A patch rich in aromatic and aliphatic side chains, bordered by polar groups, poses a double problem: a binder must cover the nonpolar surface closely while leaving nearby hydrogen-bonding groups satisfied, by itself or by water. Here the patch lay on the strands and loops of a tail protein known from metagenomes, and the binder was a nanobody. All structures and binding effects described here were predicted by computation, and none was measured.

The target, possibly one domain of the full protein: MSPSGVWAAGTVTDAGKLKYSKNVSVLTYSWTADASAATVPATASTIPIDGYVFMVVTNPGATAPTTLYDITLTDSDGVDIMGGELADRHTSNSEQAFPLMSGSTDFFGGRFVAGVLTLNVTNNSVNSATGTVVIYISNE

The starting nanobody: QVQLQESGGGLVQAGGSLRLSCAASGSDIEDNPVTWYRQAPGKQREWVATMLEGGLLFYASSVEGRFTLSRDNAKNTVYLQMNSLKPEDTAVYYCNLFEYGENYWGQGTQVTVSS

Backbone model:
């Protein structure tokens, strides 16, 4: 068998929802793009969120993705709970985003998610690019 | 009942400093995200900075390096130290505490930076 069969499919993993403080939990996705197609499989979290997502941090990895790569976090109905706020990510900078509340004032608010949350990473053309997505969750 | 009270605003010349305070009652600032926003006349409310438990701090790029968050848990108070102030920092500054899907706001404190 040819050594060229050492091909790594894209992956997404998470460490489950970990308690960060009395009222805050964290879920971190780690994603890796396919070694030849540069795609990332859409992947639901391993556990339900069951809380208010109030901040998401996106971190490009050591193998940096394409500048202006896109992220969505979709619920079971396919709705991006971030309202497009994770589009156009920086290739080398960590960036924070908040769920967009409807209305012109854009007040800080949380988005309740009752089930799993699917990570979607698109618009990447760098093979084996990596990154993380950190979700901060308010619950009882 | 959760209540927030901002203080420390005022008039200052460009290059000056102010420290804003957000004193909370009815909820612990140690356990809940605390965020500063600001709003200039005719503008949308703008995120400034957020503090999470354990001292994890996030700043808008427009203020990073000039503004510093801190807290005193015994006084249940979050501080925003604002250095190297610029006229574009002129706004009403609001403190927000986010607890169990609820946003609690203070009344705001005016910061005016003159040239």

Residues are numbered sequentially along each chain, without an antibody numbering scheme. In the starting model, CDR1 met target K22, N23, V24 and F54, while CDR2 lay against a surface including Y20, M55 and Y136. CDR3 reached target Y52, F54 and the C-terminal residues, and the framework touched F98, F107 and F108. Each trial made a mutation in the incumbent, the best design so far, and was judged against it.

The first trial, L52A in CDR2, was predicted to bind far worse. Leucine had nestled against target Y20, F54 and Y136, whereas the alanine variant could not be placed reliably. A lone methyl group probably left too much of this aromatic cluster uncovered.

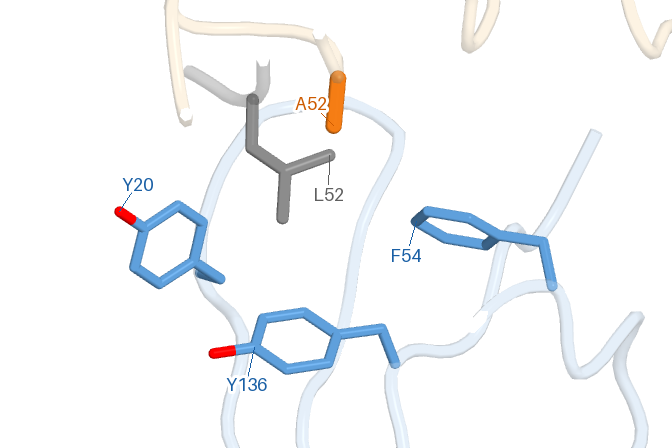
L52A beside target Y20, F54 and Y136, with the old side chain gray, the new one orange and target residues blue. Throughout, dashed lines are the polar contacts of just the one model drawn; the text goes by what most predictions agree on, which may be fewer bonds.

F58L, also in CDR2, was predicted to bind worse. The phenyl ring had rested on target M55, V57, Q96 and Y136; with leucine, the binding geometry became uncertain. Hydrophobicity alone seemed insufficient where a broad, flat ring had spanned several side chains.

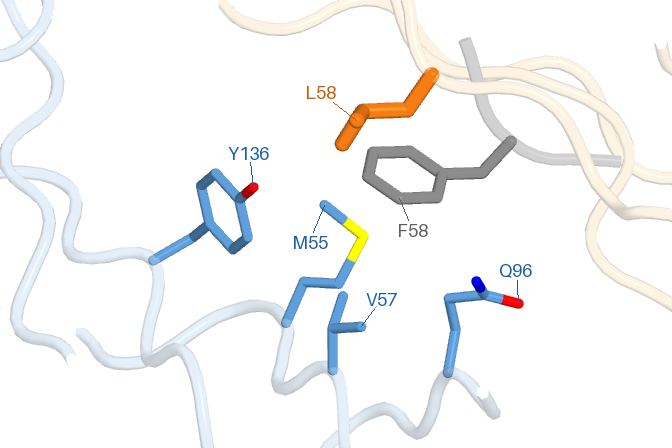
F58L with target M55, V57, Q96 and Y136.

Y100G in CDR3 left predicted binding about the same. Tyrosine had contacted target N23, N139 and E140, with a hydrogen bond to N23 and a backbone hydrogen bond to S138. Glycine made only a main-chain hydrogen bond with E140. Either that compensated, or the ring had contributed less than its contacts suggested.

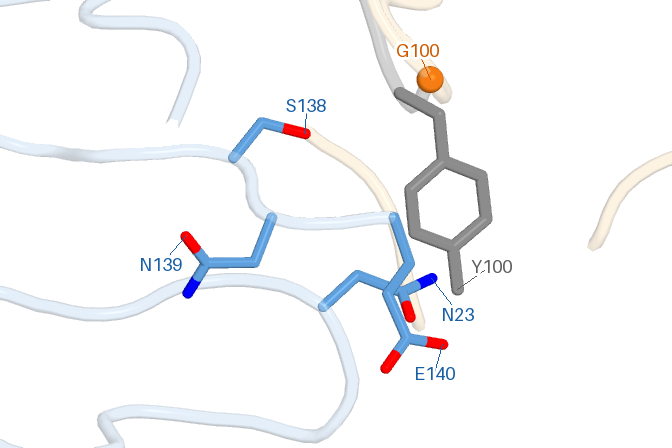
Y100G with target N23, S138, N139 and E140.

Predicted binding was worse for L56R in CDR2. Leucine had leaned on target Y136, and the arginine variant found no dependable placement. A charged group, costly to strip of water, was plausibly a poor substitute for that nonpolar contact.

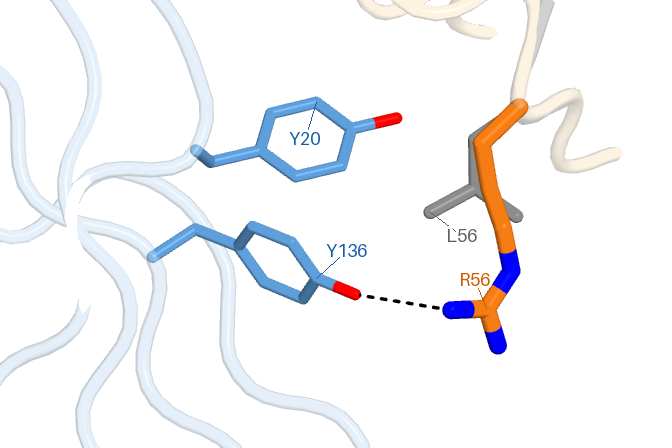
L56R with target Y20 and Y136.

F98W in CDR3 was predicted to bind far worse. The binder's phenylalanine had fitted among target Y52, F54, G109, G110 and S138, but tryptophan yielded no trustworthy complex. The larger indole probably exceeded the space, especially against glycines, where a ring lies close to the backbone.

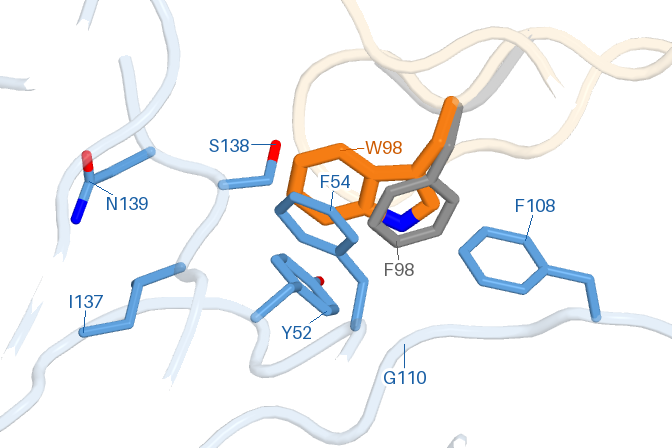
F98W laid onto the earlier design's pose, with target Y52, F54, F108, G110, I137, S138 and N139.

With G101N, further along CDR3, the nanobody was predicted to bind far worse. Glycine had only grazed target Y52 and S138, and asparagine left the complex poorly defined. Sparse contact need not mean spare room: glycine may have allowed a close approach, or a loop conformation difficult for other residues.

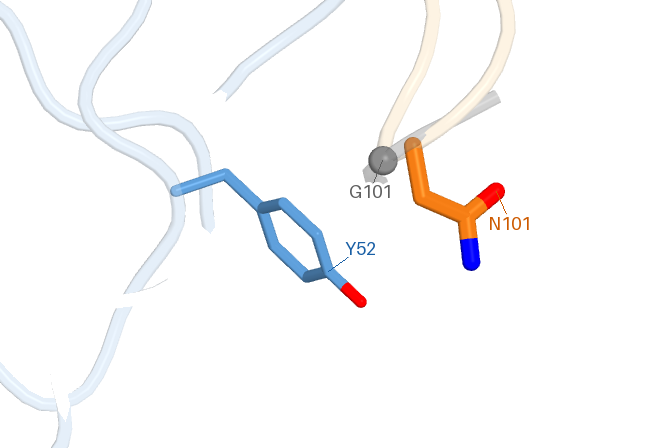
G101N beside target Y52.

G101T was likewise predicted to bind far worse. In place of glycine's glancing contact with target Y52 and S138, no credible arrangement emerged. Threonine branches next to the backbone, which would aggravate either crowding or loop strain.

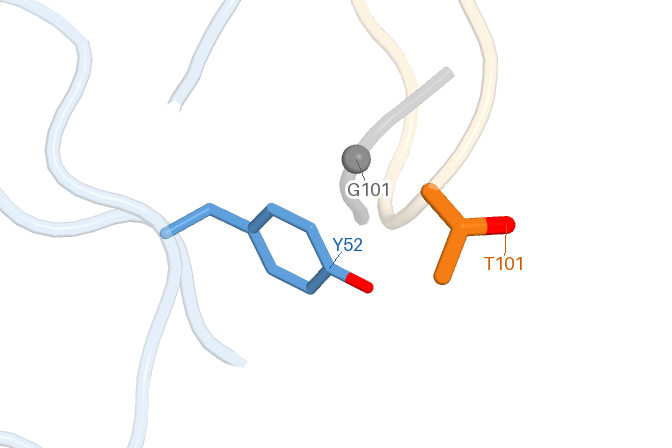
G101T beside target Y52.

G101S was predicted to bind worse, though by a smaller margin. Serine did settle against target Y52, which glycine had merely brushed. Its small size probably limited the damage, but the added contact brought no net benefit.

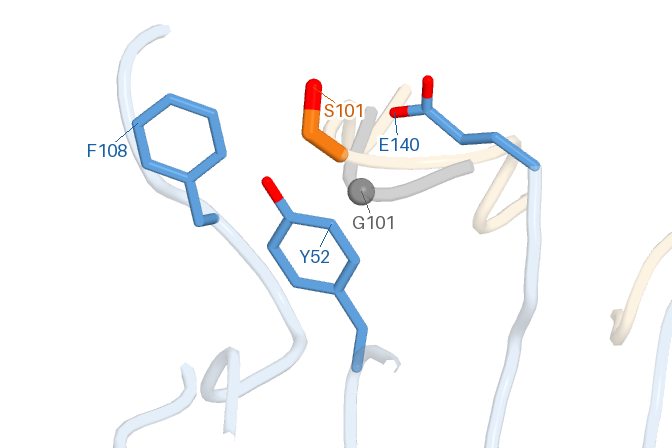
G101S with target Y52, F108 and E140.

G55D in CDR2 was predicted to bind better and became the incumbent. Neither glycine nor aspartate touched the target consistently, so the contacts did not explain the gain. An effect on loop conformation or overall charge was possible. All later trials carried D55.

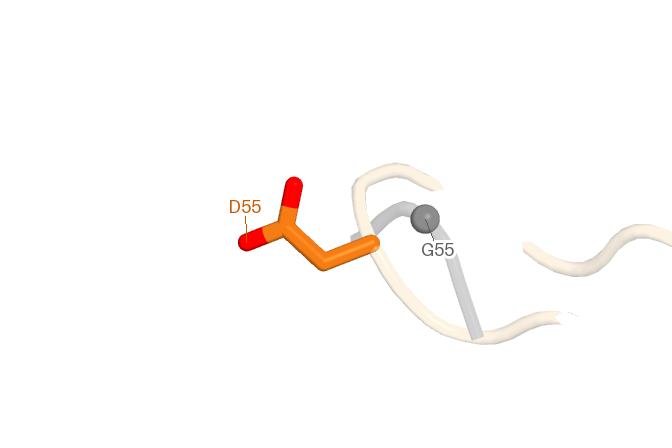
G55D, with no target residue close enough to be drawn.

Next door in the binder, G54Y made no appreciable difference to predicted binding. Glycine had lacked any lasting contact, while tyrosine lay against target Y20 and S21. However, binder L52 lost its contact with Y20, so one interaction may simply have replaced another. The mutation was not retained.

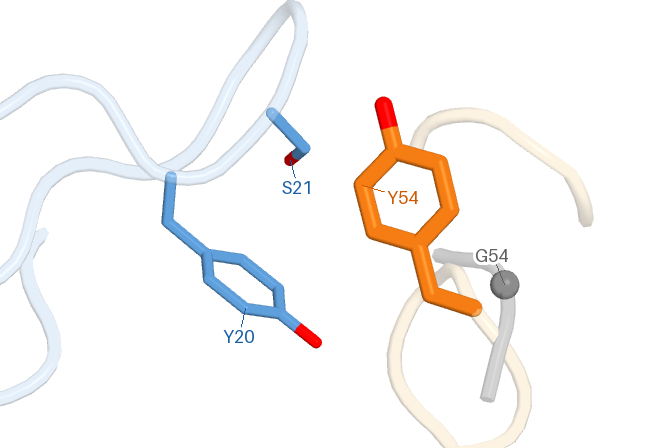
G54Y with target Y20 and S21.

E53L in CDR2 also left predicted binding essentially unchanged. Glutamate had touched and hydrogen-bonded to target S21, with a backbone hydrogen bond to Y20; leucine kept only the packing against S21. Elsewhere, binder T50 gained contact with target M55 and binder N103 bonded to the backbone of target F108, while binder P33 lost target V24. Glutamate's hydrogen bonds appeared dispensable, or at least replaceable.

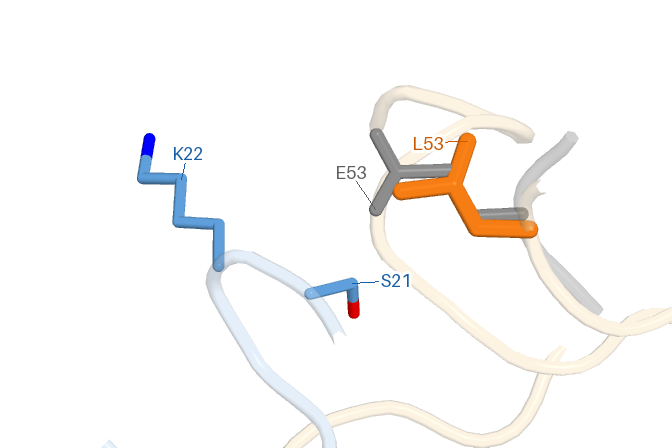
E53L with target S21 and K22.

N103R in CDR3 was predicted to bind far worse. Asparagine had skimmed target F108 and G109 in the incumbent, whereas arginine hydrogen-bonded to the F108 backbone and pressed on G109. Binder E53 gained a bond to the backbone of target K22, but binder D31 lost contact with K22 and binder Y37 with F108. Accommodating the long, charged side chain may have disturbed the wider fit.

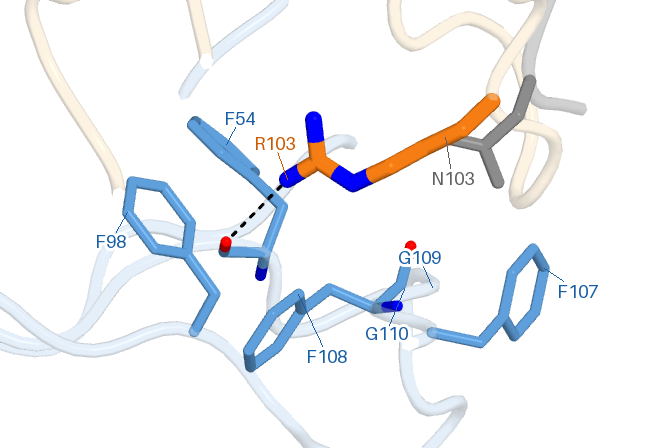
N103R with target F54, F98, F107, F108, G109 and G110.

For Y100K, predicted binding stayed about level. In this incumbent, tyrosine lay against target Y52, S138, N139 and E140, with a backbone hydrogen bond to S138. Lysine made only faint contact with Y52, S138 and E140, while binder E53 gained a bond to the backbone of target K22. Together with Y100G, this suggested that the position did not require a ring.

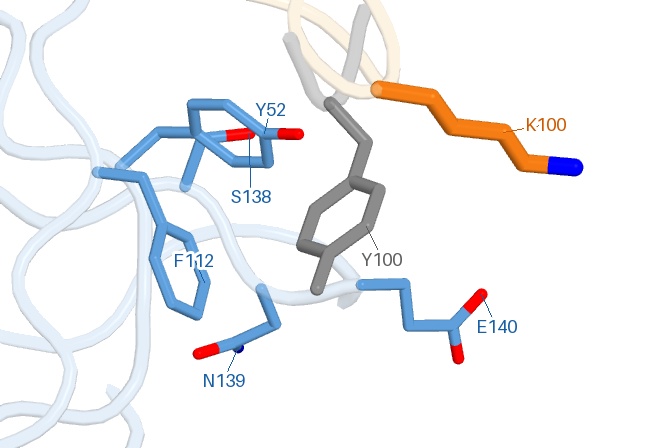
Y100K with target Y52, F112, S138, N139 and E140.

E53G was predicted to bind far better and became the incumbent for the subsequent trials. Glutamate's bonds to target Y20 and S21 disappeared, leaving glycine in slight contact with Y20, and binder D31 gained a backbone hydrogen bond to target S21. Since leucine had been neutral, removing the charge was unlikely to be the whole explanation. Less bulk or greater backbone freedom probably let the loops seat more favorably.

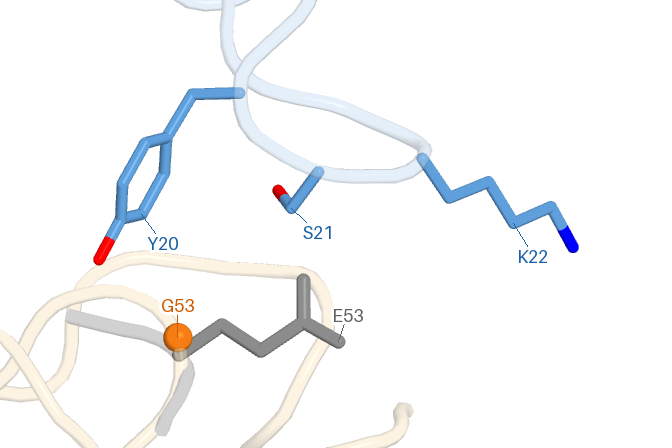
E53G with target Y20, S21 and K22.

F98Y was predicted to bind worse. Phenylalanine had occupied the site formed by target Y52, F54, G110 and S138. With tyrosine the nanobody shifted, and the ring instead met target Q96, A97, F98 and F108 and hydrogen-bonded to E85, while binder F58 lost target Q96. As with tryptophan, the original site apparently could not accommodate a larger, more polar side chain.

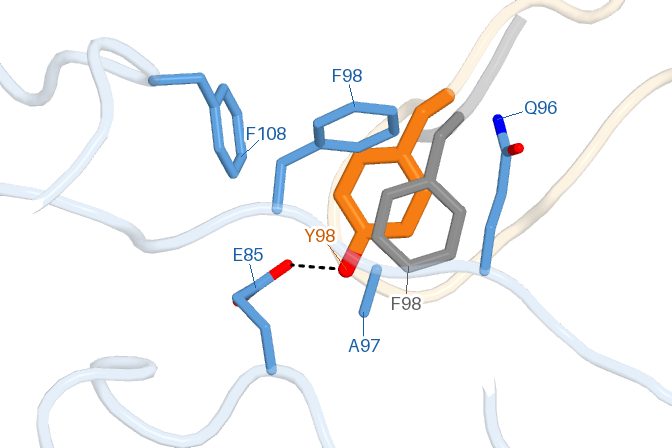
F98Y with the old binder laid onto the new pose, showing target E85, Q96, A97, F98 and F108.

N103S produced no clear change in predicted binding and was not kept. Serine, like asparagine, only skirted target F108 and G109. Set beside the arginine result, this suggested tolerance for compact, neutral polar residues.

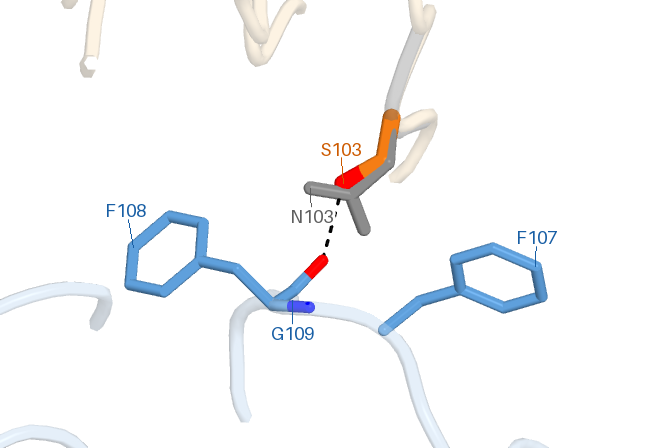
N103S with target F107, F108 and G109.

G101L was predicted to bind far worse. Leucine pressed on target Y52, where glycine had lightly touched Y52 and S138. Meanwhile binder L52 lost target Y20, binder F98 lost target F54, and binder Y100 lost target N139. The added bulk plausibly wedged the surfaces apart, consistent with the penalty for every replacement of this glycine.

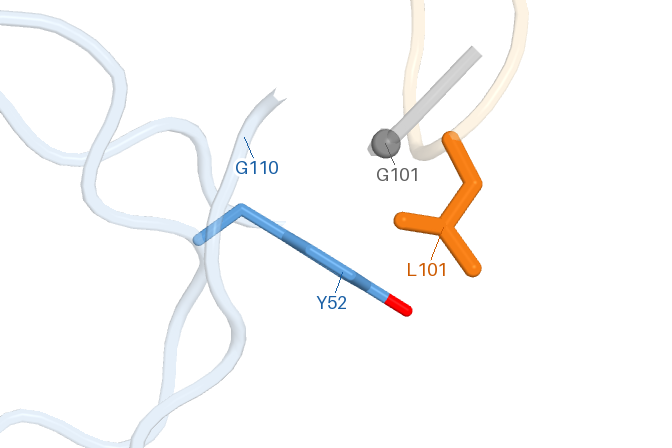
G101L with target Y52 and G110.

The best design overall was therefore E53G+G55D, predicted to bind far better than the starting nanobody, with a moderately confident modelled interface.

Its sequence: QVQLQESGGGLVQAGGSLRLSCAASGSDIEDNPVTWYRQAPGKQREWVATMLGGDLLFYASSVEGRFTLSRDNAKNTVYLQMNSLKPEDTAVYYCNLFEYGENYWGQGTQVTVSS

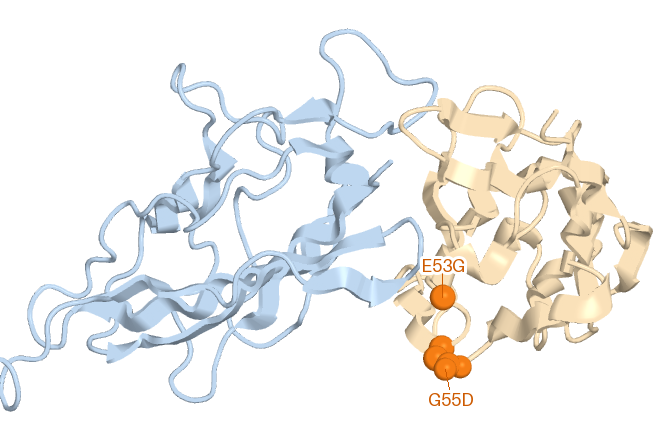
The final complex, with the target pale blue, the binder pale orange and side chains that differ from the start as orange spheres.

Against this target, the predictions favored a closely fitted nonpolar core. Binder L52 needed its aliphatic bulk against target Y20, F54 and Y136, and binder L56 suited its place by Y136 better than arginine did. Phenylalanine was preferred at binder position 58, over target M55, V57, Q96 and Y136, and at position 98, among target Y52, F54, G110 and S138. The CDR1 contacts with target S21 through V24, and those of framework R45, W47 and W105 with target Q96, F98 and F107, completed the modelled interface but were not tested by mutation.

Around that core, the predictions favored glycine at binder positions 53 and 101, aspartate at 55 for reasons the contacts did not reveal, and a compact polar residue at 103. Positions 54 and 100 tolerated the substitutions tried. The changes to avoid were shrinking residue 52 or 58, enlarging the ring at 98, placing arginine at 56 or 103, and adding a side chain at 101, even when the change supplied a new contact.